# Tuning an antibody against an OmpA-like domain

The target was an OmpA-like domain-containing protein from Alphaproteobacteria, possibly just one domain of the full protein. The site was a mostly helical surface, rich in charged side chains, that took in the start of the chain. The binder was an antibody Fv, with a heavy and a light variable domain.

Target sequence: MDRRAIVDIIAERLEQILPCYSLGSRARWSDKCNSGLAVIEALQIEGHTDADGSAFNNMVLSTARANSTFAAMTDREPGLIDHLNFRNQPVISVAGYGEMRPVAPNDSPEDKATNRRMDLRIIMYVPRQTEEIERIREKLSAGLSGEQP

Starting antibody: VH: EVQLQESGPSLVKPSQTLSLTCSVTGDSVLAHEWSWIRKFPGNKLEYMGYIDLDEYKYYHPSLKSRISITRDTSKNQYYLQLNSVTTEDTATYYCARDYLAYWGQGTSVTVSS VL: DIVLTQSPATLSVTPGDSVSLSCRASQSVSTNLHWYQQKSHESPRLLIKYASRLVSGIPSRFSGSGSGTDFTLSINSVETEDFGMYFCQQSKVSPLTFGGGTKLEIK

Co-folded model of the target and the binder:
């Protein structure tokens, strides 16, 4: 399968999901889609390499891979940058990890191919106090009315 | 401004290998995908494949046994190699960037004995 | 492979006319359908991406619509520089495929 087609599908799915779990002008919360009051804190596009080559070059390559994926996703779905976390910051971001976070040994061509990857990390906001849960409900509910925190 | 320019032979004999170069000027960004497309006589376009920044390659299934796309980032160039050509491979060949958002000028290749 | 059928094959018009070009896909491609213009002796130029999004720098007289299997490129008040070939291309299912083209020519 063409990698760009995969990125387009991911972007489309994220734009279908994020309105129910994020804040900002594109929020579309309902009790039906998110009765647990979950709010996304961050959505990180992570670039990774195998261990071949220098660590510096692998950091550059992994960051470029993440940036390319971000550009492709936001080209398909421009609204992805408008989904906000509880602090009114865009949830989407990129990171490069070079070779530092392998998921397979770097011992064979197959292992190296597995490590040359993009990960999509979804980080949820974790409330520290019970009173925050009602504030979360208020912010999720208010998103459709145009109110801002 | 990004510019793409195809170069290579305009005439290739059947059974030989067609080799084309795409030279990129005006930008050398690491995160680009480089594609090859050809246009047959009669205005029929075929997407041939691409190479991305980490050398992941996609090839059209009908070409997979005889196509190779490679790159040399130090020269800011990408290459098409098509083995065992026949007269059916006569076409104008284009390189393109970023999923066909930017196209080269094209180079006409005739396969003939 | 997804077949894209463009109609009509040739469309003869007078500058100032408004026209619509059709592209039909053999199965749904959602909104992953793009339109290109190719003038004689030039390379293709992307006009519309994702069915309806006008590319920066393309005149606003061009527009696109549709989803699924039926797509339309519209040109409001054709200008003399608009004559040439128009191709649709789908990016939903590999391999990427192009339509056979519509030639827009002066009447």

All structures and outcomes here came from a structure prediction model rather than from measurement, so real binding may differ. Residues are numbered sequentially along each chain. Antibody residues are marked heavy or light, and the rest belong to the target.

At the start, the heavy chain faced Met1 through Arg4 and the stretch from Leu61 to Arg65. The light chain met Asp8, Glu12, Asp75, Arg76 and Pro78. This design was the first running best.

Trial 1. Next to the running best, the variant with heavy Y99R and light N32D was predicted to bind about equally well. Heavy Arg99 in CDR-H3 formed a salt bridge with Asp8 but, like the tyrosine before it, lay against Arg4, now a like charge. Light Asp32 in CDR-L1 turned a hydrogen bond with Arg76 into a salt bridge. Hydrogen bonds from light Thr31 to Arg76 and light Tyr50 to Asp8 disappeared, perhaps offsetting these gains.

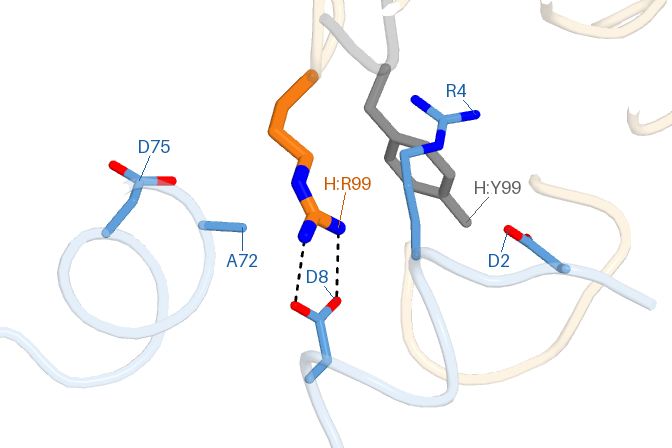
Heavy Y99R near target Asp2, Arg4 and Asp8, with the old side chain in gray, the new one in orange and target residues in blue. Each close-up shows one of several predicted models, with close polar atoms joined by dashes; the text follows the consensus of the predictions, so the two can differ.

Trial 2. Heavy A31Y with heavy Y99L left predicted affinity about level. Heavy Ala31 in CDR-H1 had only grazed Ser68, whereas the larger tyrosine rested on Ala64. Heavy Leu99 gave up most of the old ring's contact with Arg4, so one patch of packing may have replaced another.

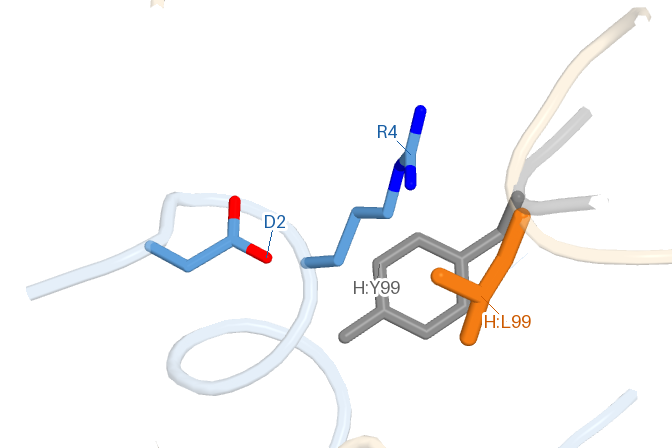
Heavy Y99L with target Asp2 and Arg4.

Trial 3. When heavy D54G and light Y50N were introduced, predicted binding declined sharply, and the model could not place the antibody reliably. Heavy Asp54 in CDR-H2 had made salt bridges with Arg3 and Arg65. Light Tyr50 in CDR-L2 had hydrogen-bonded to Asp8 and lain across Asp75 and Arg76. Glycine has no charge and asparagine no ring, so either loss could have mattered.

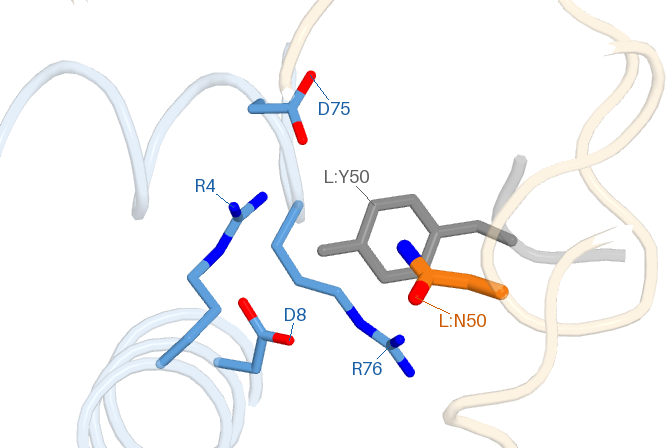
Light Y50N with target Asp8, Asp75 and Arg76.

Trial 4. For heavy D52Y and light K49I, predicted binding pointed steeply downward, with no dependable docking. Heavy Asp52 in CDR-H2 had paired with Arg3, and light Lys49 in the framework with Asp75. Both replacements were uncharged, and the bulky tyrosine may also have crowded its neighbors.

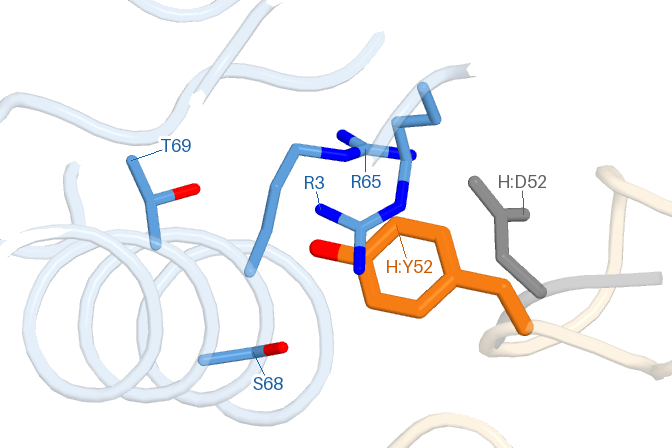
Heavy D52Y with target Arg3, Arg65 and Ser68.

Trial 5. Compared with the running best, the heavy L30V and light Y50Q variant was expected to bind far worse, and its placement was uncertain. Heavy Leu30 in CDR-H1 had made no consistent target contact. That made light Tyr50 the likelier loss: glutamine can hydrogen-bond, but offers no flat ring to lay over Asp75 and Arg76.

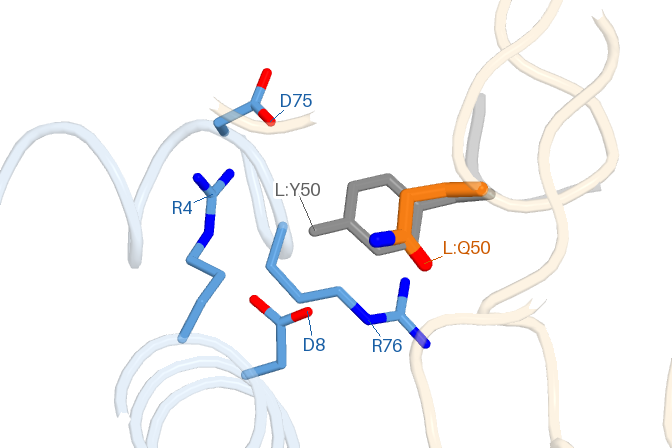
Light Y50Q, overlaid on the earlier design's pose, with target Asp8, Asp75 and Arg76.

Trial 6. Heavy D52N with light N32K brought a large loss of predicted affinity and no trustworthy complex. Heavy Asn52 kept the aspartate's shape without the charge that had paired with Arg3. Light Lys32 put a positive charge where asparagine had hydrogen-bonded to Arg76, so repulsion was another plausible cause.

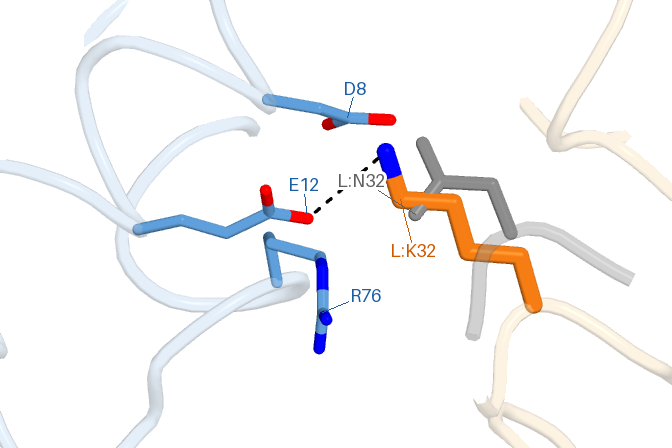
Light N32K with target Asp8, Glu12 and Arg76.

Trial 7. With heavy E33M and light K49R introduced, modelled binding held steady. Heavy Met33 in CDR-H1 settled against Arg4, which the glutamate had scarcely reached. Light Arg49 kept the salt bridge to Asp75 and added packing, but light Arg53 lost its own bridge there. The neighboring arginines may have competed for the same carboxylate.

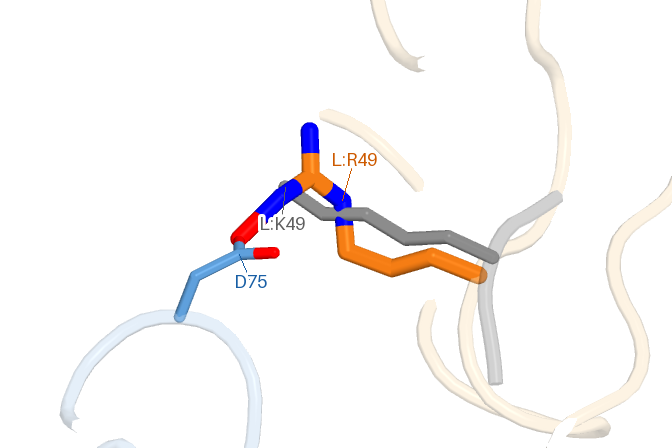
Light K49R with target Asp75.

Trial 8. For light Y50F and light R53S, the direction of predicted binding was sharply down, and no convincing pose emerged. Light Phe50 kept the ring but lacked the hydroxyl that had bonded to Asp8. Light Arg53, also in CDR-L2, had held Asp75 by its side chain and backbone while resting on Pro78. Serine was probably too short for that role, though the mutations could not be judged separately.

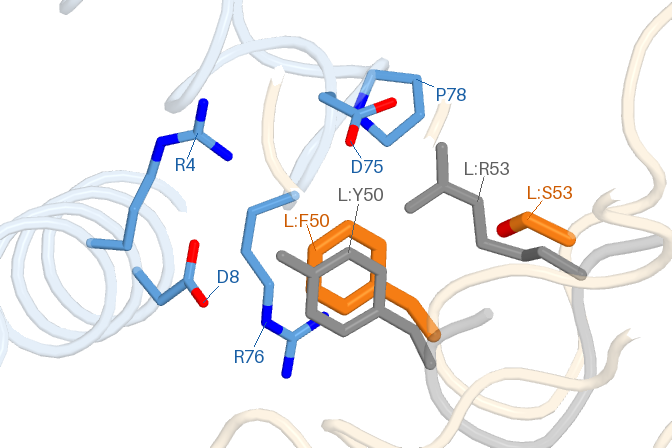
Light Y50F and light R53S with target Asp8, Asp75, Arg76 and Pro78.

Trial 9. Next to the running best, the heavy Y50E and light R53K variant was predicted to bind worse. Heavy Glu50 in CDR-H2 still bonded to the Arg3 backbone, but swapped tyrosine's hydrogen bond with Asp2 for a close like charge. Light Lys53 kept the Asp75 salt bridge while losing the backbone hydrogen bond and the Pro78 contact. Charge alone may not have replaced arginine's broader grip.

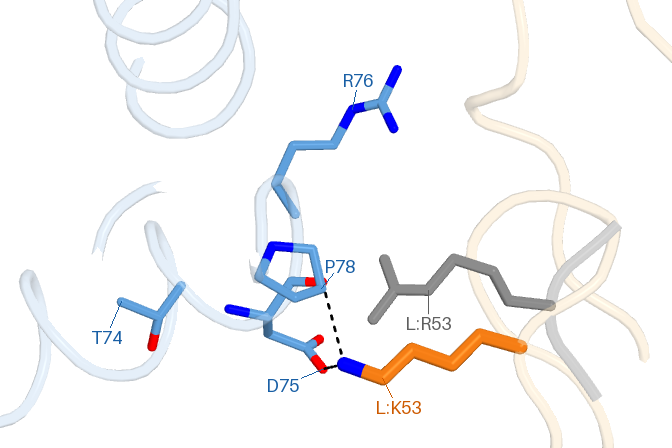
Light R53K with target Asp75, Arg76 and Pro78.

Trial 10. Heavy L30Y with heavy Y56N gave roughly unchanged predicted affinity. Heavy Tyr30 just brushed Leu61. Heavy Asn56 in CDR-H2 lost the tyrosine's hydrogen bond to the Met1 backbone and its packing against Arg3. Heavy Asp52 and Asp54 also let go of Arg3. Modest additions, such as heavy Tyr99 against Ala72, did not clearly explain why this cost so little.

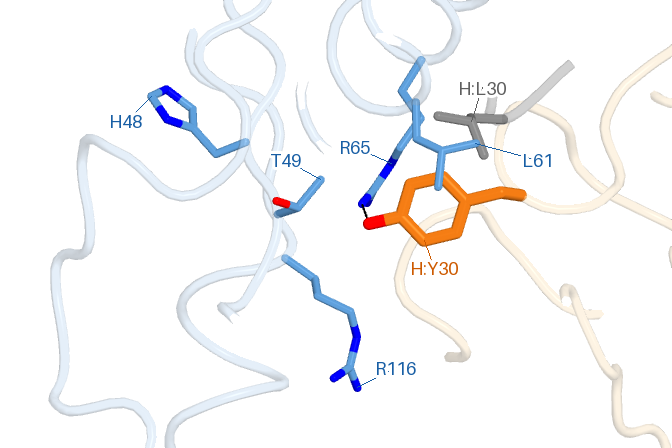
Heavy L30Y with target Leu61, Arg65 and Arg116, the old binder overlaid on the new pose.

Trial 11. When heavy Y56D and heavy Y99R were introduced, predicted binding stayed about the same. Heavy Asp56 lost the Met1 hydrogen bond and made only glancing contact with Arg3. Heavy Arg99 left Arg4 and again paired with Asp8, which may have balanced the loss.

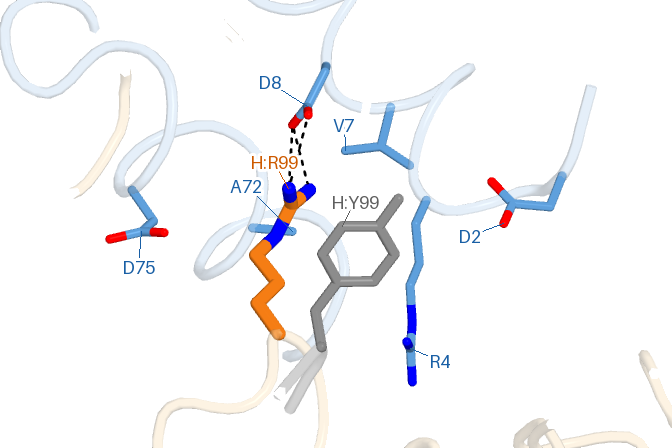
Heavy Y99R with target Arg4, Val7 and Asp8.

Trial 12. For heavy Y99L and light S94D, predicted binding fell a long way, leaving the pose unresolved. Heavy Leu99 had been tolerated in trial 2, so suspicion fell on light position 94 in CDR-L3. The serine there had sat lightly beside Met1 and Asp2, where an aspartate would probably meet repulsion.

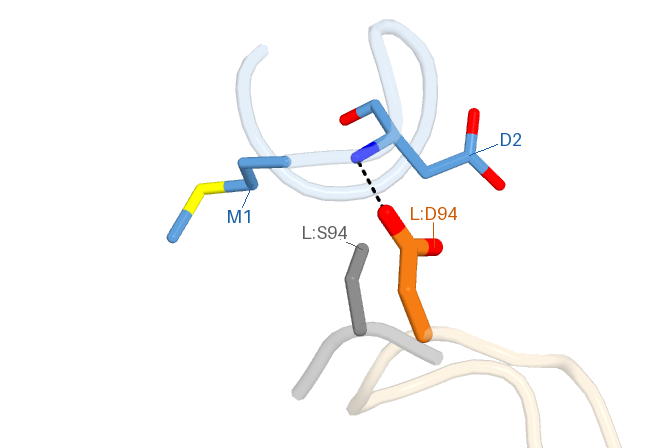
Light S94D with target Met1 and Asp2.

Trial 13. Set against the running best, the heavy Y99R and light K92R variant was predicted to bind better, and both mutations were carried forward. Heavy Arg99 bridged to Asp8 while lying against Arg4. Light Arg92 in CDR-L3 kept lysine's salt bridge to Glu12, despite approaching the like charge of Arg76, and heavy Tyr58 gained contact with Met1. Heavy Y99R had been neutral with other partners, hinting at light K92R or the combination, but neither was tested alone.

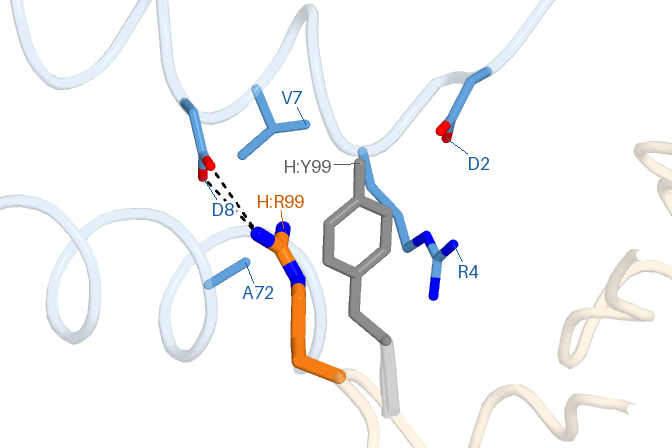
Heavy Y99R with target Asp2, Arg4 and Asp8.

Trial 14. Heavy E33R with heavy Y56H caused a large drop in predicted affinity, with no reliable placement. In the new running best, heavy Glu33 formed a salt bridge with Arg4, so arginine would have turned attraction into repulsion. Histidine replaced the tyrosine touching Met1 and Arg3, but that position had accepted other side chains, making the charge reversal the stronger suspect.

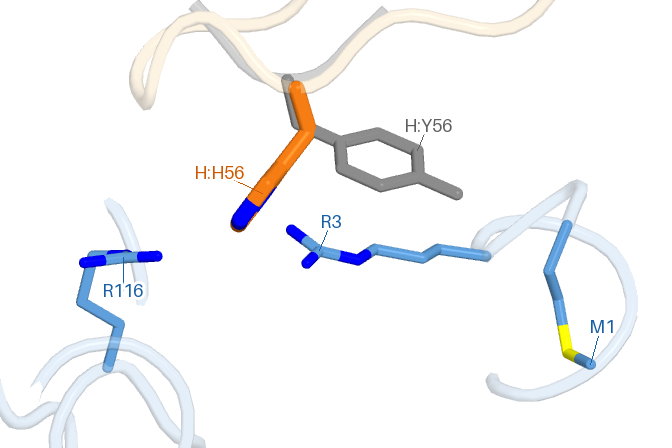
Heavy Y56H, overlaid on the earlier design's pose, with target Met1 and Arg3.

Trial 15. With heavy Y56D and light S91G introduced, computed binding held steady. Heavy Asp56 traded tyrosine's packing and Met1 hydrogen bond for a salt bridge with Arg3, apparently an even exchange. Light Ser91 in CDR-L3 had only skimmed Ala5 and Asp8, and glycine still skimmed Ala5.

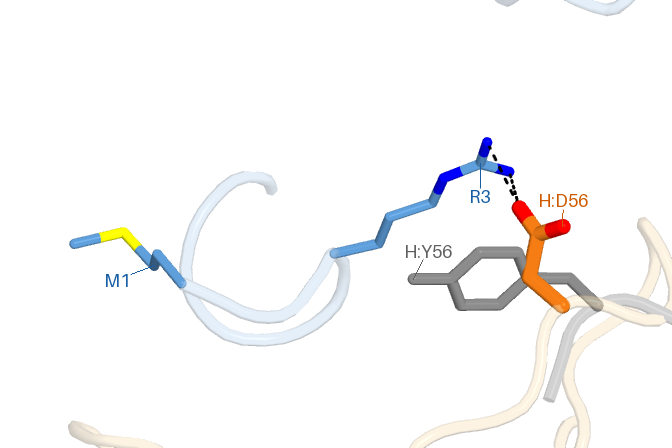
Heavy Y56D with target Met1 and Arg3.

Trial 16. For heavy L30F and light N32D, predicted binding moved upward, and this variant became the running best. Heavy Phe30 reached Leu61 and Ala64, a hydrophobic patch that leucine had not engaged. Light Asp32 exchanged hydrogen bonds with Asp8 and Arg76 for packing and a salt bridge with Arg76. Elsewhere, heavy Arg99 paired with Asp2, light Ser30 bonded to Glu12 and light Arg92 touched Ile9, while heavy Glu33 released Arg4. Either mutation, or both, could have driven the gain.

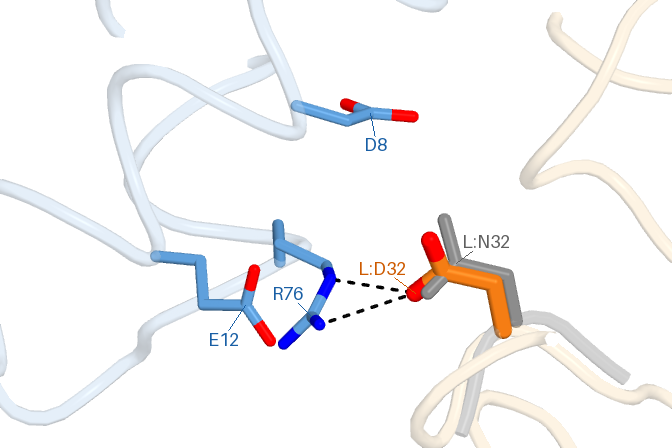
Light N32D with target Asp8, Glu12 and Arg76.

Trial 17. Next to the running best, the heavy D54S and heavy Y56D variant was expected to bind worse. Heavy Ser54 reduced the Arg65 salt bridge to a hydrogen bond. Heavy Asp56 bridged to Arg3 and Arg65 but abandoned Met1, and heavy Arg99 lost Asp2. Since heavy Y56D had been tolerated in earlier backgrounds, losing heavy Asp54 was the likelier cause.

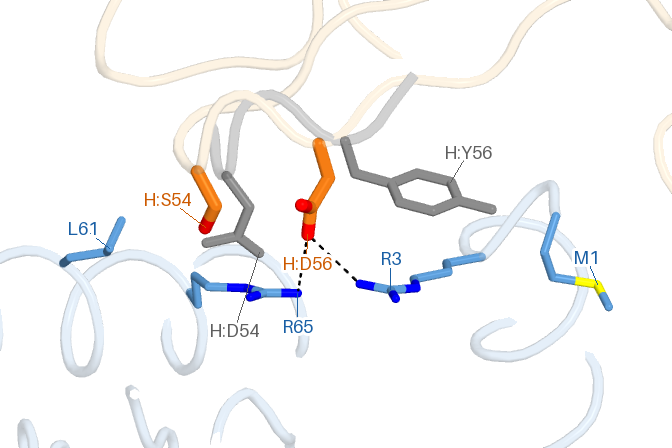
Heavy D54S and heavy Y56D with target Met1, Arg3 and Arg65.

The overall best came from trial 16 and carried heavy L30F and Y99R with light N32D and K92R. It was predicted to bind far better than the start, with moderate confidence in the modelled interface.

Final antibody: VH: EVQLQESGPSLVKPSQTLSLTCSVTGDSVFAHEWSWIRKFPGNKLEYMGYIDLDEYKYYHPSLKSRISITRDTSKNQYYLQLNSVTTEDTATYYCARDRLAYWGQGTSVTVSS VL: DIVLTQSPATLSVTPGDSVSLSCRASQSVSTDLHWYQQKSHESPRLLIKYASRLVSGIPSRFSGSGSGTDFTLSINSVETEDFGMYFCQQSRVSPLTFGGGTKLEIK

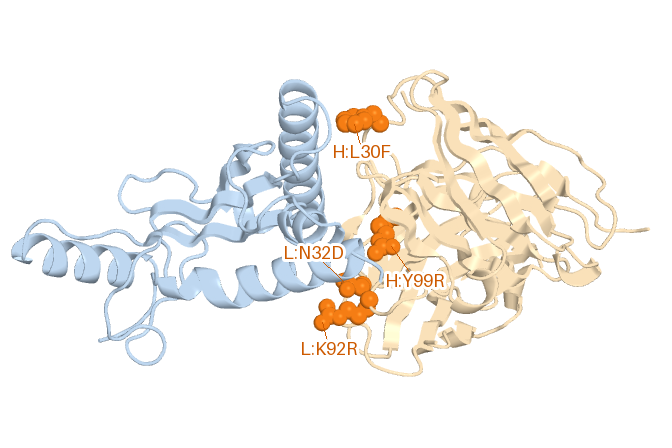
The final complex, with the target in pale blue, the binder in pale orange and side chains that differ from the start as orange spheres.

Because mutations came in pairs, what this target wants remains an inference. On the light chain, the predictions favored a positive charge at 49, tyrosine at 50 and arginine at 53 around Asp75, Arg76 and Pro78, plus aspartate at 32 for Arg76 and arginine at 92 for Glu12. On the heavy chain, they favored phenylalanine at 30 for Leu61 and Ala64, tyrosine at 50 for Asp2 and the Arg3 backbone, aspartate at 54 for Arg65, and arginine at 99 within reach of Asp2 or Asp8. Heavy 56 was more forgiving.

The predictions argued against replacing light Tyr50, light Arg53 or heavy Asp54, and against replacing heavy Asp52, although its bridge to Arg3 did not persist. They also disfavored negative charges near Asp2, at heavy 50 or light 94, and positive charges at heavy 33 or light 32, facing Arg4 and Arg76. Like charges were tolerated at heavy 99 and light 92, where each arginine also had an acidic partner on the target.